Side-chain substitutions in a minibinder against a ubiquitin-like domain-containing protein

Our target was a ubiquitin-like domain-containing protein from Actinomycetes, possibly a single domain of it: MIEITLVYTQRQIDLLVPGAIRFHRLRQLIREAFAAKGMVLPDDFSFVLEDKALAVSGYDFISSFGIGNGDRLQIVT

Our starting minibinder had this sequence: NILFLLRTIRSSERTVKRYARRAYARLARFYGEEGVIGFIFWDNPSEGIYDVYFAIDLEERERERERERQ

Co-folded model of the target and the binder:
């Protein structure tokens, strides 16, 4: 289980995610959870690791990008 | 199909994170580790009010139960 922070506009959301989740699935679950809170993400939103300008996506496990506890993912629209 | 479980908690950030970690572990044990994600929304942090969501993938668990019946 990995604890990471999503940053979107001026909000921070803490995540508890399994290290064995594929990034495309994490993206889908984030979109659905945001919709449940009334926060609509556009279909083409993406993620960038803060301070690395590394766009992350695809079918690999999130752990394969070196993402770990305390990392911050910025949501970019 | 995804189940969302929501709990609004009025407490300190430390207490909310402790709750979320414990709840995650229980849900992961019951539903499978790869099917559970927790979210902590800090909508009113100055008031000490947090929303804790869990997203649970019921489709993967349902497929596993069907295989176990066969």
């Amino acid at each position: 289980m990995i604890e990471i922070t999503l940053v979107y506009t001026q909000r921070q959301i803490d995540l508890l995610v399994p290290g064995a989740i594929r990034f495309h699935r994490l993206r889908q679950l984030i979109r659905e959870a945001f919709a449940a809170k009334g926060m609509v993400l556009p279909d083409d939103f993406s993620f960038v690791l803060e301070d690395k300008a590394l766009a992350v996506s695809g079918y690999d496990f999130i752990s394969s990008f070196g993402i770990g506890n305390g990392d911050r993912l910025q949501i970019v629209t | 199909n995804i189940l969302f479980l929501l709990r609004t908690i009025r407490s300190s950030e430390r207490t909310v994170k402790r709750y979320a970690r414990r709840a995650y572990a229980r849900l992961a044990r019951f539903y499978g580790e790869e099917g559970v994600i927790g979210f902590i929304f800090w909508d009113n942090p100055s008031e000490g009010i947090y929303d804790v969501y869990f997203a649970i993938d019921l489709e993967e668990r349902e497929r596993e139960r069907e295989r176990e019946r066969q």

Every structure and binding effect I describe was predicted by computation, and none was measured in a laboratory.

In the first round, I2N, placed in the starting design, left predicted binding where it was. Ile2, on the binder's first strand, had rested against the target's Leu29, whereas asparagine hydrogen-bonded to the target's Arg25 and Glu32. Trading a hydrophobic contact for polar ones seemed to come out even. The starting design remained the reference, by which I mean the best design so far.

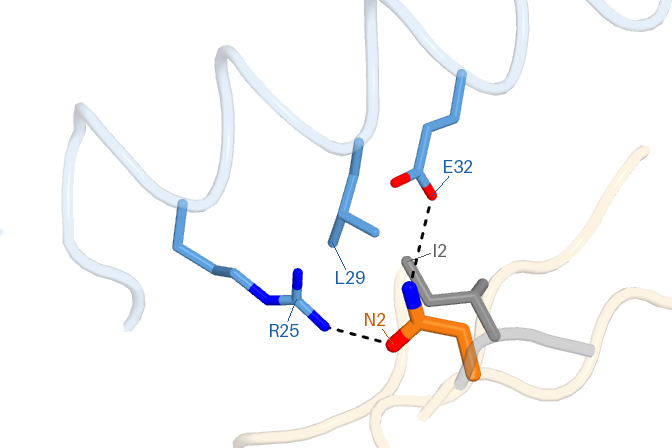
The I2N substitution near the target's Arg25, Leu29 and Glu32, with the old side chain in gray, the new one in orange and target residues in blue. These views use one predicted model apiece and draw its polar contacts as dashes; the text follows the consensus of the predictions, so the two can differ.

Next came the F4N mutant, and modelled binding was preserved. Phe4, on the same strand, had lain against Glu32 and Ala33 of the target's helix, and asparagine found no lasting partner. The binder's Tyr53 shifted from the target's Lys37 to Ala33 and Ala36, perhaps making up for the missing ring. The reference stayed as it was.

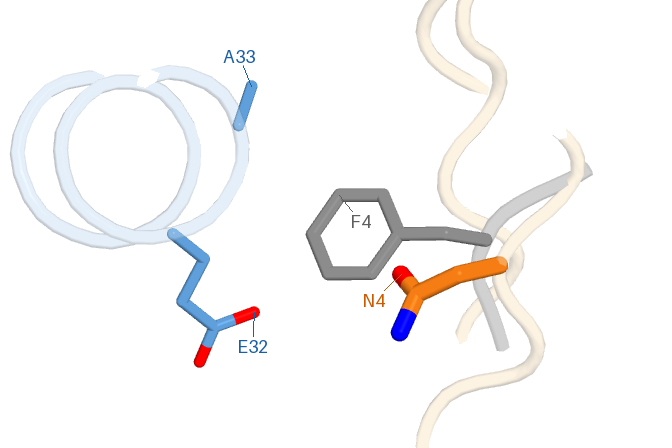
The F4N substitution beside the target's Glu32 and Ala33.

For the W42R variant, predicted affinity was higher than the reference's. Position 42 lay on the binder's second strand, which paired backbone to backbone with a strand of the target. Tryptophan had leaned on the target's Asp14 and hydrogen-bonded to it. Arginine formed a salt bridge with that aspartate and a hydrogen bond to the backbone of the target's Gln12. A flexible, positive side chain plausibly suited this acidic spot better than a bulky ring did. W42R was carried forward.

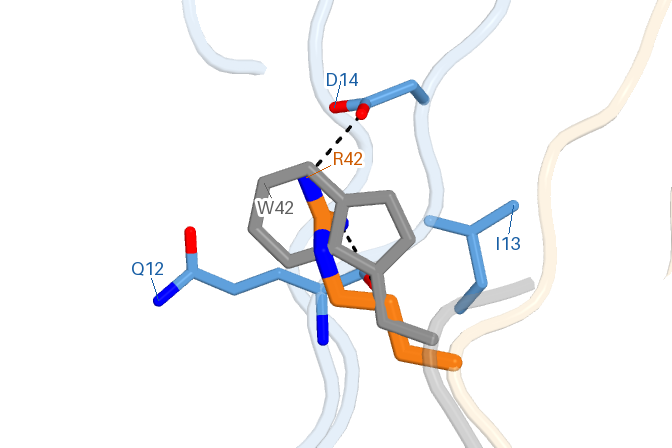
The W42R substitution with the target's Gln12, Ile13 and Asp14.

Placing E33A in this new reference did not move computed binding. The binder's Glu33, in a loop, had only grazed the target's Met1 and Pro18, and alanine still brushed Pro18. There was apparently little to lose here, and the substitution was not kept.

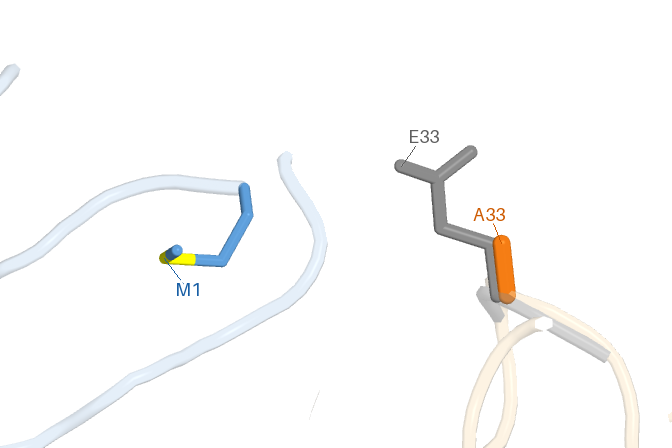
The E33A substitution near the target's Met1.

With the F39L mutant, predicted binding held steady. Phe39, on the binder's second strand, had nestled among the target's Ile13, Leu15, Ile30 and Ala33, a hydrophobic patch between strand and helix. Leucine reached Phe34 instead of Ile30 and kept the other partners. A somewhat smaller nonpolar side chain seemed to serve about equally well, and the reference retained phenylalanine.

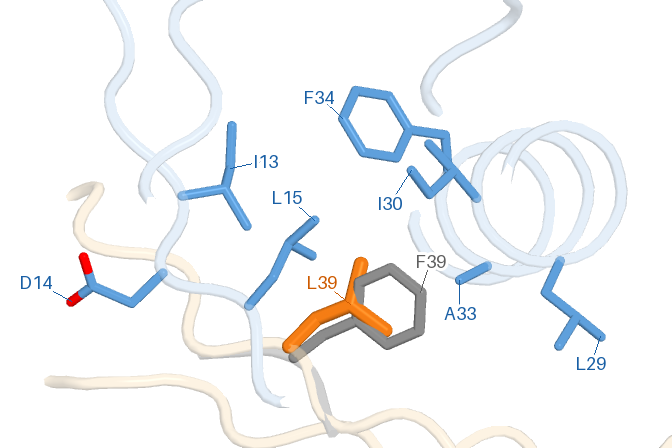
The F39L substitution among the target's Ile13, Leu15, Ile30, Ala33 and Phe34.

At the same position, the F39W variant had a far lower predicted affinity than the reference. Tryptophan still met the target's Ile13, Leu15 and Ala33, but lost Ile30. Its neighbors suffered too, as the binder's Phe41 came away from the target's Phe34, and the binder's Ile37 from the target's Ile21. My reading is that the double ring was too large to settle where phenylalanine and leucine had both fitted. It was dropped.

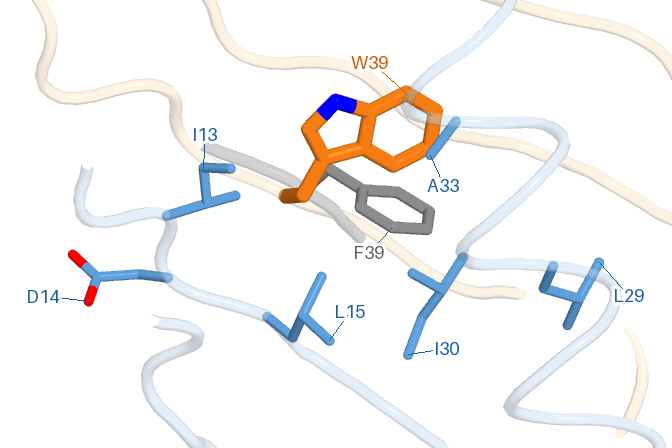
The F39W substitution among the target's Ile13, Leu15, Ile30 and Ala33.

In round seven, Y24A left modelled binding essentially unchanged. Tyr24, on the binder's first helix, had covered the target's Met1 and Leu16, which alanine could scarcely reach. That suggested the ring contributed little, although it stayed in the reference.

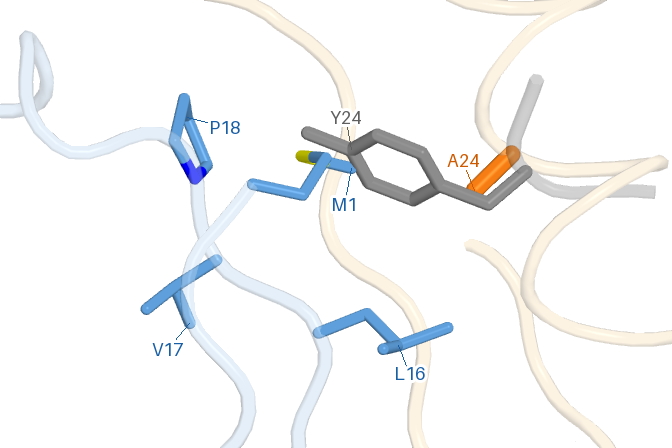
The Y24A substitution near the target's Met1 and Leu16.

Then came a double mutant, F39L with R42A, and predicted binding was maintained. Leucine sat in the hydrophobic patch as it had before, while Ala42 gave up both the salt bridge to the target's Asp14 and the hydrogen bond to its Gln12. The binder's Asp43 gained a salt bridge with the target's Arg11, which may have compensated. Since F39L alone had been neutral, it is also possible that W42R had helped partly by removing tryptophan. The reference kept Phe39 and Arg42.

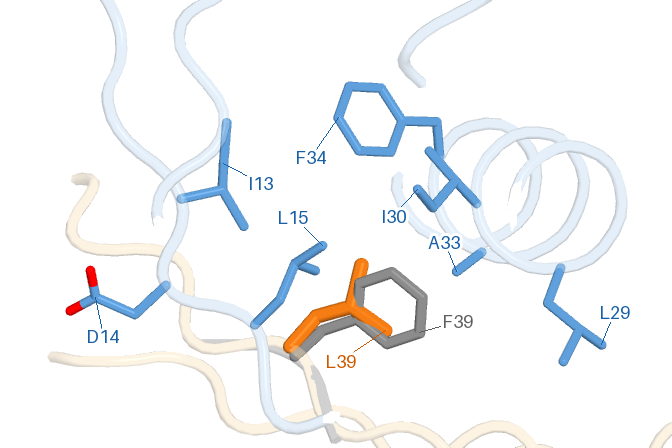
The F39L substitution of the double mutant, with the target's Ile13, Leu15, Ala33 and Phe34.

The D51T variant came out above the reference in computed affinity. Asp51, on the binder's third strand, had formed a salt bridge with the target's Lys37. Threonine stayed against that lysine and hydrogen-bonded to it, and the binder's Tyr53 picked up the target's Ala36. The binder's Asp43 already paired with Lys37, so a second negative charge may have been dispensable, and threonine is generally better suited to a strand than aspartate is. D51T joined W42R in the reference.

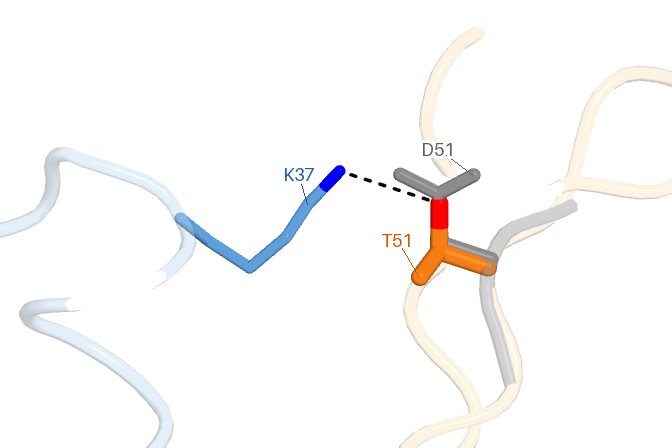
The D51T substitution beside the target's Lys37.

Introducing E34G made no real difference to predicted binding. The binder's loop residue Glu34 had rested on the target's Ala20, whereas glycine only skimmed Pro18. The binder's Ile37 also lost touch with the target's Ile21. Neither lost contact appeared essential, and the reference stood.

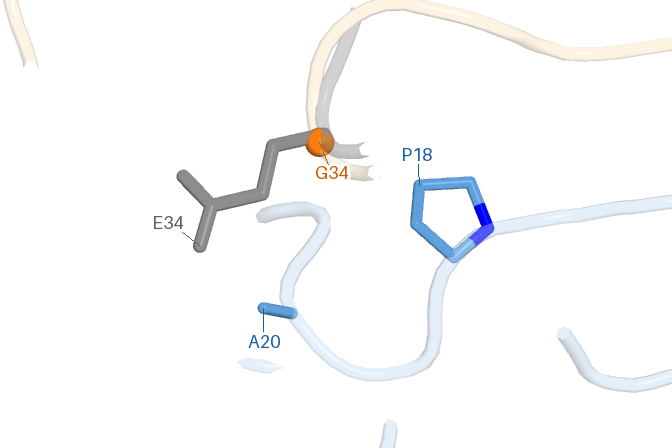
The E34G substitution near the target's Pro18 and Ala20.

In the S46D mutant, expected binding was preserved. Neither serine nor aspartate at this binder loop position made any persistent contact with the target, so the added charge presumably had nothing to act on. It was not retained.

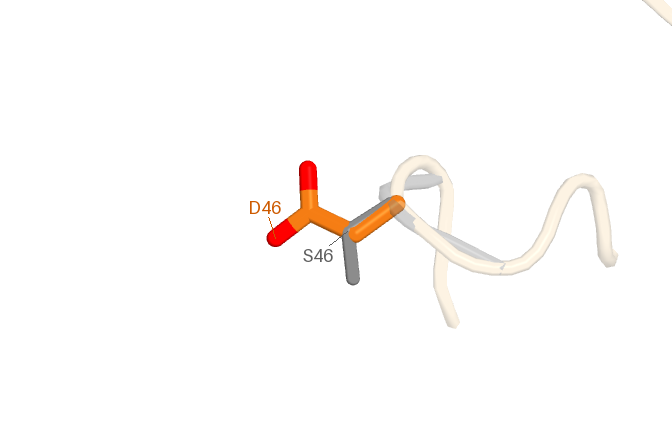
The S46D substitution, with no target residue close enough to be drawn.

For the I37Y variant, modelled affinity was similar to the reference's. Ile37, on the binder's second strand, had sat against the target's Val17, Ile21 and Leu29. Tyrosine kept those partners and added Pro18, while the binder's Glu34 slipped off the target's Ala20. This part of the surface seemed to have room for a ring without rewarding it, and isoleucine stayed.

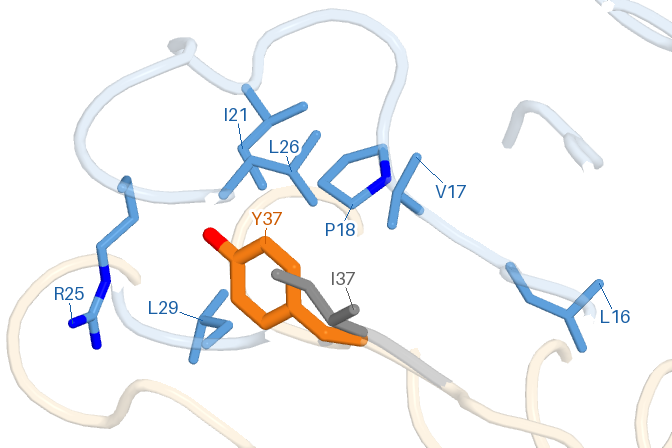
The I37Y substitution with the target's Val17, Pro18, Ile21 and Leu29.

F4I and E34N, placed together in the reference, shifted predicted binding favorably. By then the binder's Phe4 only brushed the target's Glu32, and isoleucine on that first strand made no lasting contact. In the binder's loop, Asn34 lightly touched the target's Pro18 and Ala20, where glutamate had pressed on Ala20. The contacts did not explain the gain, and because neither substitution was tried alone, I cannot credit either one. Both were carried forward.

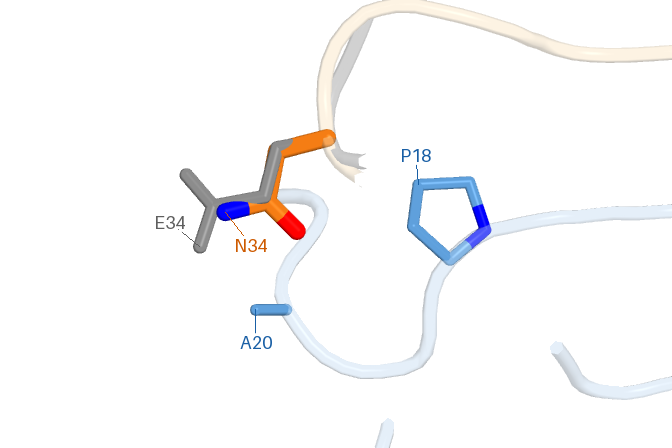
The E34N substitution near the target's Pro18 and Ala20.

With the V36F mutant, computed binding was diminished. Val36, on the binder's second strand, had made only glancing contact with the target's Leu16 and Pro18, and phenylalanine just grazed Pro18. Elsewhere, the binder's Asn1 gained a hydrogen bond to the target's Glu32. These contacts offered no clear reason for the loss, though the larger ring may have fitted poorly within the binder itself. Valine was kept.

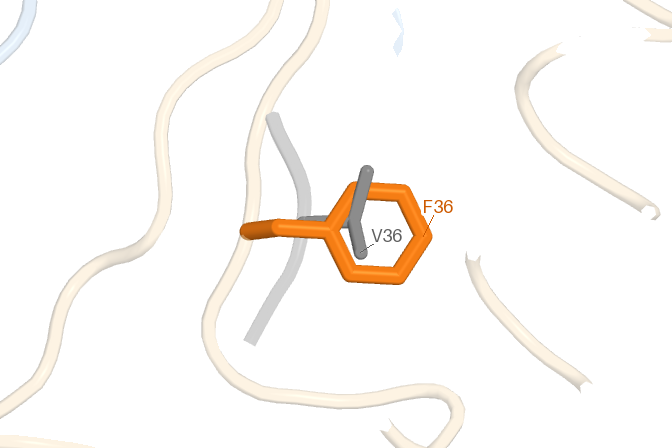
The V36F substitution, with no target residue near enough to appear.

The T51W variant fell below the reference in predicted affinity. Tryptophan still lay against the target's Lys37, but without threonine's hydrogen bond. The binder's Phe41 and Tyr53 both lost the target's Ala33, even as its Ile2 and Ile37 gained contacts along the target's helix. A bulky ring on the third strand may have disturbed how the sheet sat against that helix. Threonine remained.

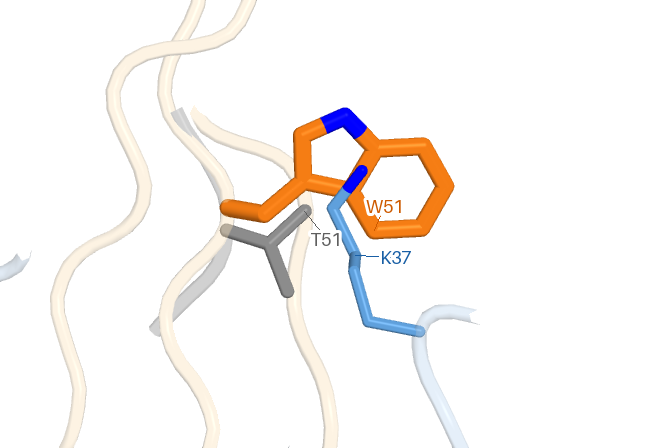
The T51W substitution beside the target's Lys37.

Putting Y53V into the reference left predicted binding about where it was. On the binder's third strand, valine met the target's Ala33 just as tyrosine had, so the ring seemed unnecessary. The binder's Thr51 lost its hydrogen bond to the target's Lys37 here too, which suggested that this bond alone did not account for the preference at position 51. The substitution was not adopted.

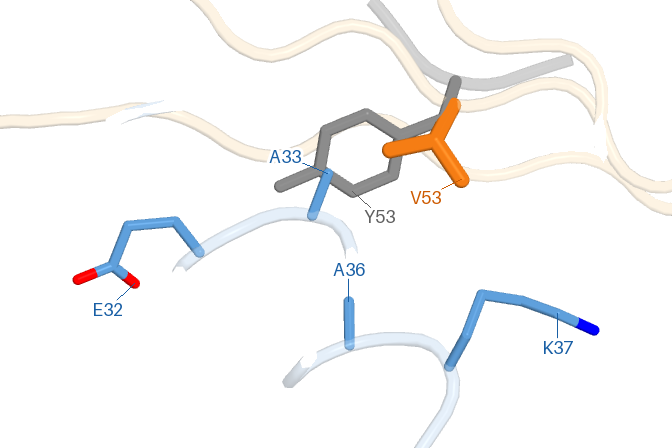
The Y53V substitution with the target's Glu32, Ala33, Ala36 and Lys37.

The best design overall therefore carried F4I, E34N, W42R and D51T, and its predicted binding was far better than that of the starting design. This was its sequence: NILILLRTIRSSERTVKRYARRAYARLARFYGENGVIGFIFRDNPSEGIYTVYFAIDLEERERERERERQ

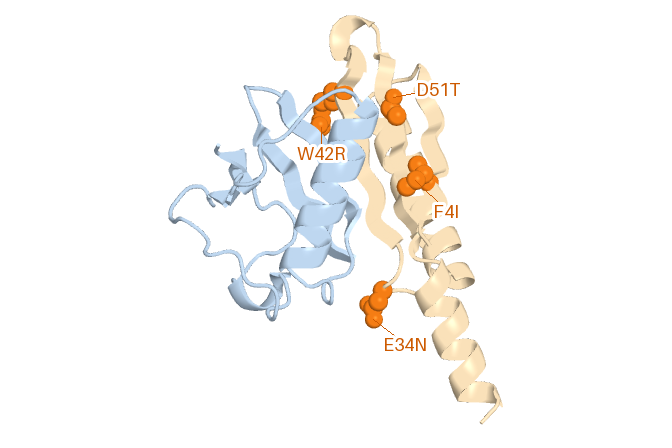
The whole final complex, with the target in pale blue, the binder in pale orange and the side chains that differ from the start as orange spheres.

So what did this target want from a binder? The predictions favored a strand paired with the target's own, with the binder's Gly38 and Ile40 bonded to the backbone of the target's Leu16 and Asp14. From that strand, the binder's Ile37, Phe39 and Phe41 covered the hydrophobic surface between the target's strand and helix. Position 37 accepted isoleucine or tyrosine, and position 39 phenylalanine or leucine, while position 41 was never varied.

Around that core, the predictions preferred arginine to tryptophan at binder position 42, facing the target's Asp14, although alanine was tolerated alongside F39L. At position 51, facing the target's Lys37, they favored the small, polar threonine. The binder's Lys17, Arg21, Asp43 and Asp57 supplied opposite charges to the target's Asp14, Glu3, Lys37 and Arg25, respectively, though their importance went untested. Ile4 and Asn34 were favored as a pair, for no evident reason. What the predictions argued against was added bulk at particular places in the binder: phenylalanine at 36, tryptophan at 51 and, above all, tryptophan at 39.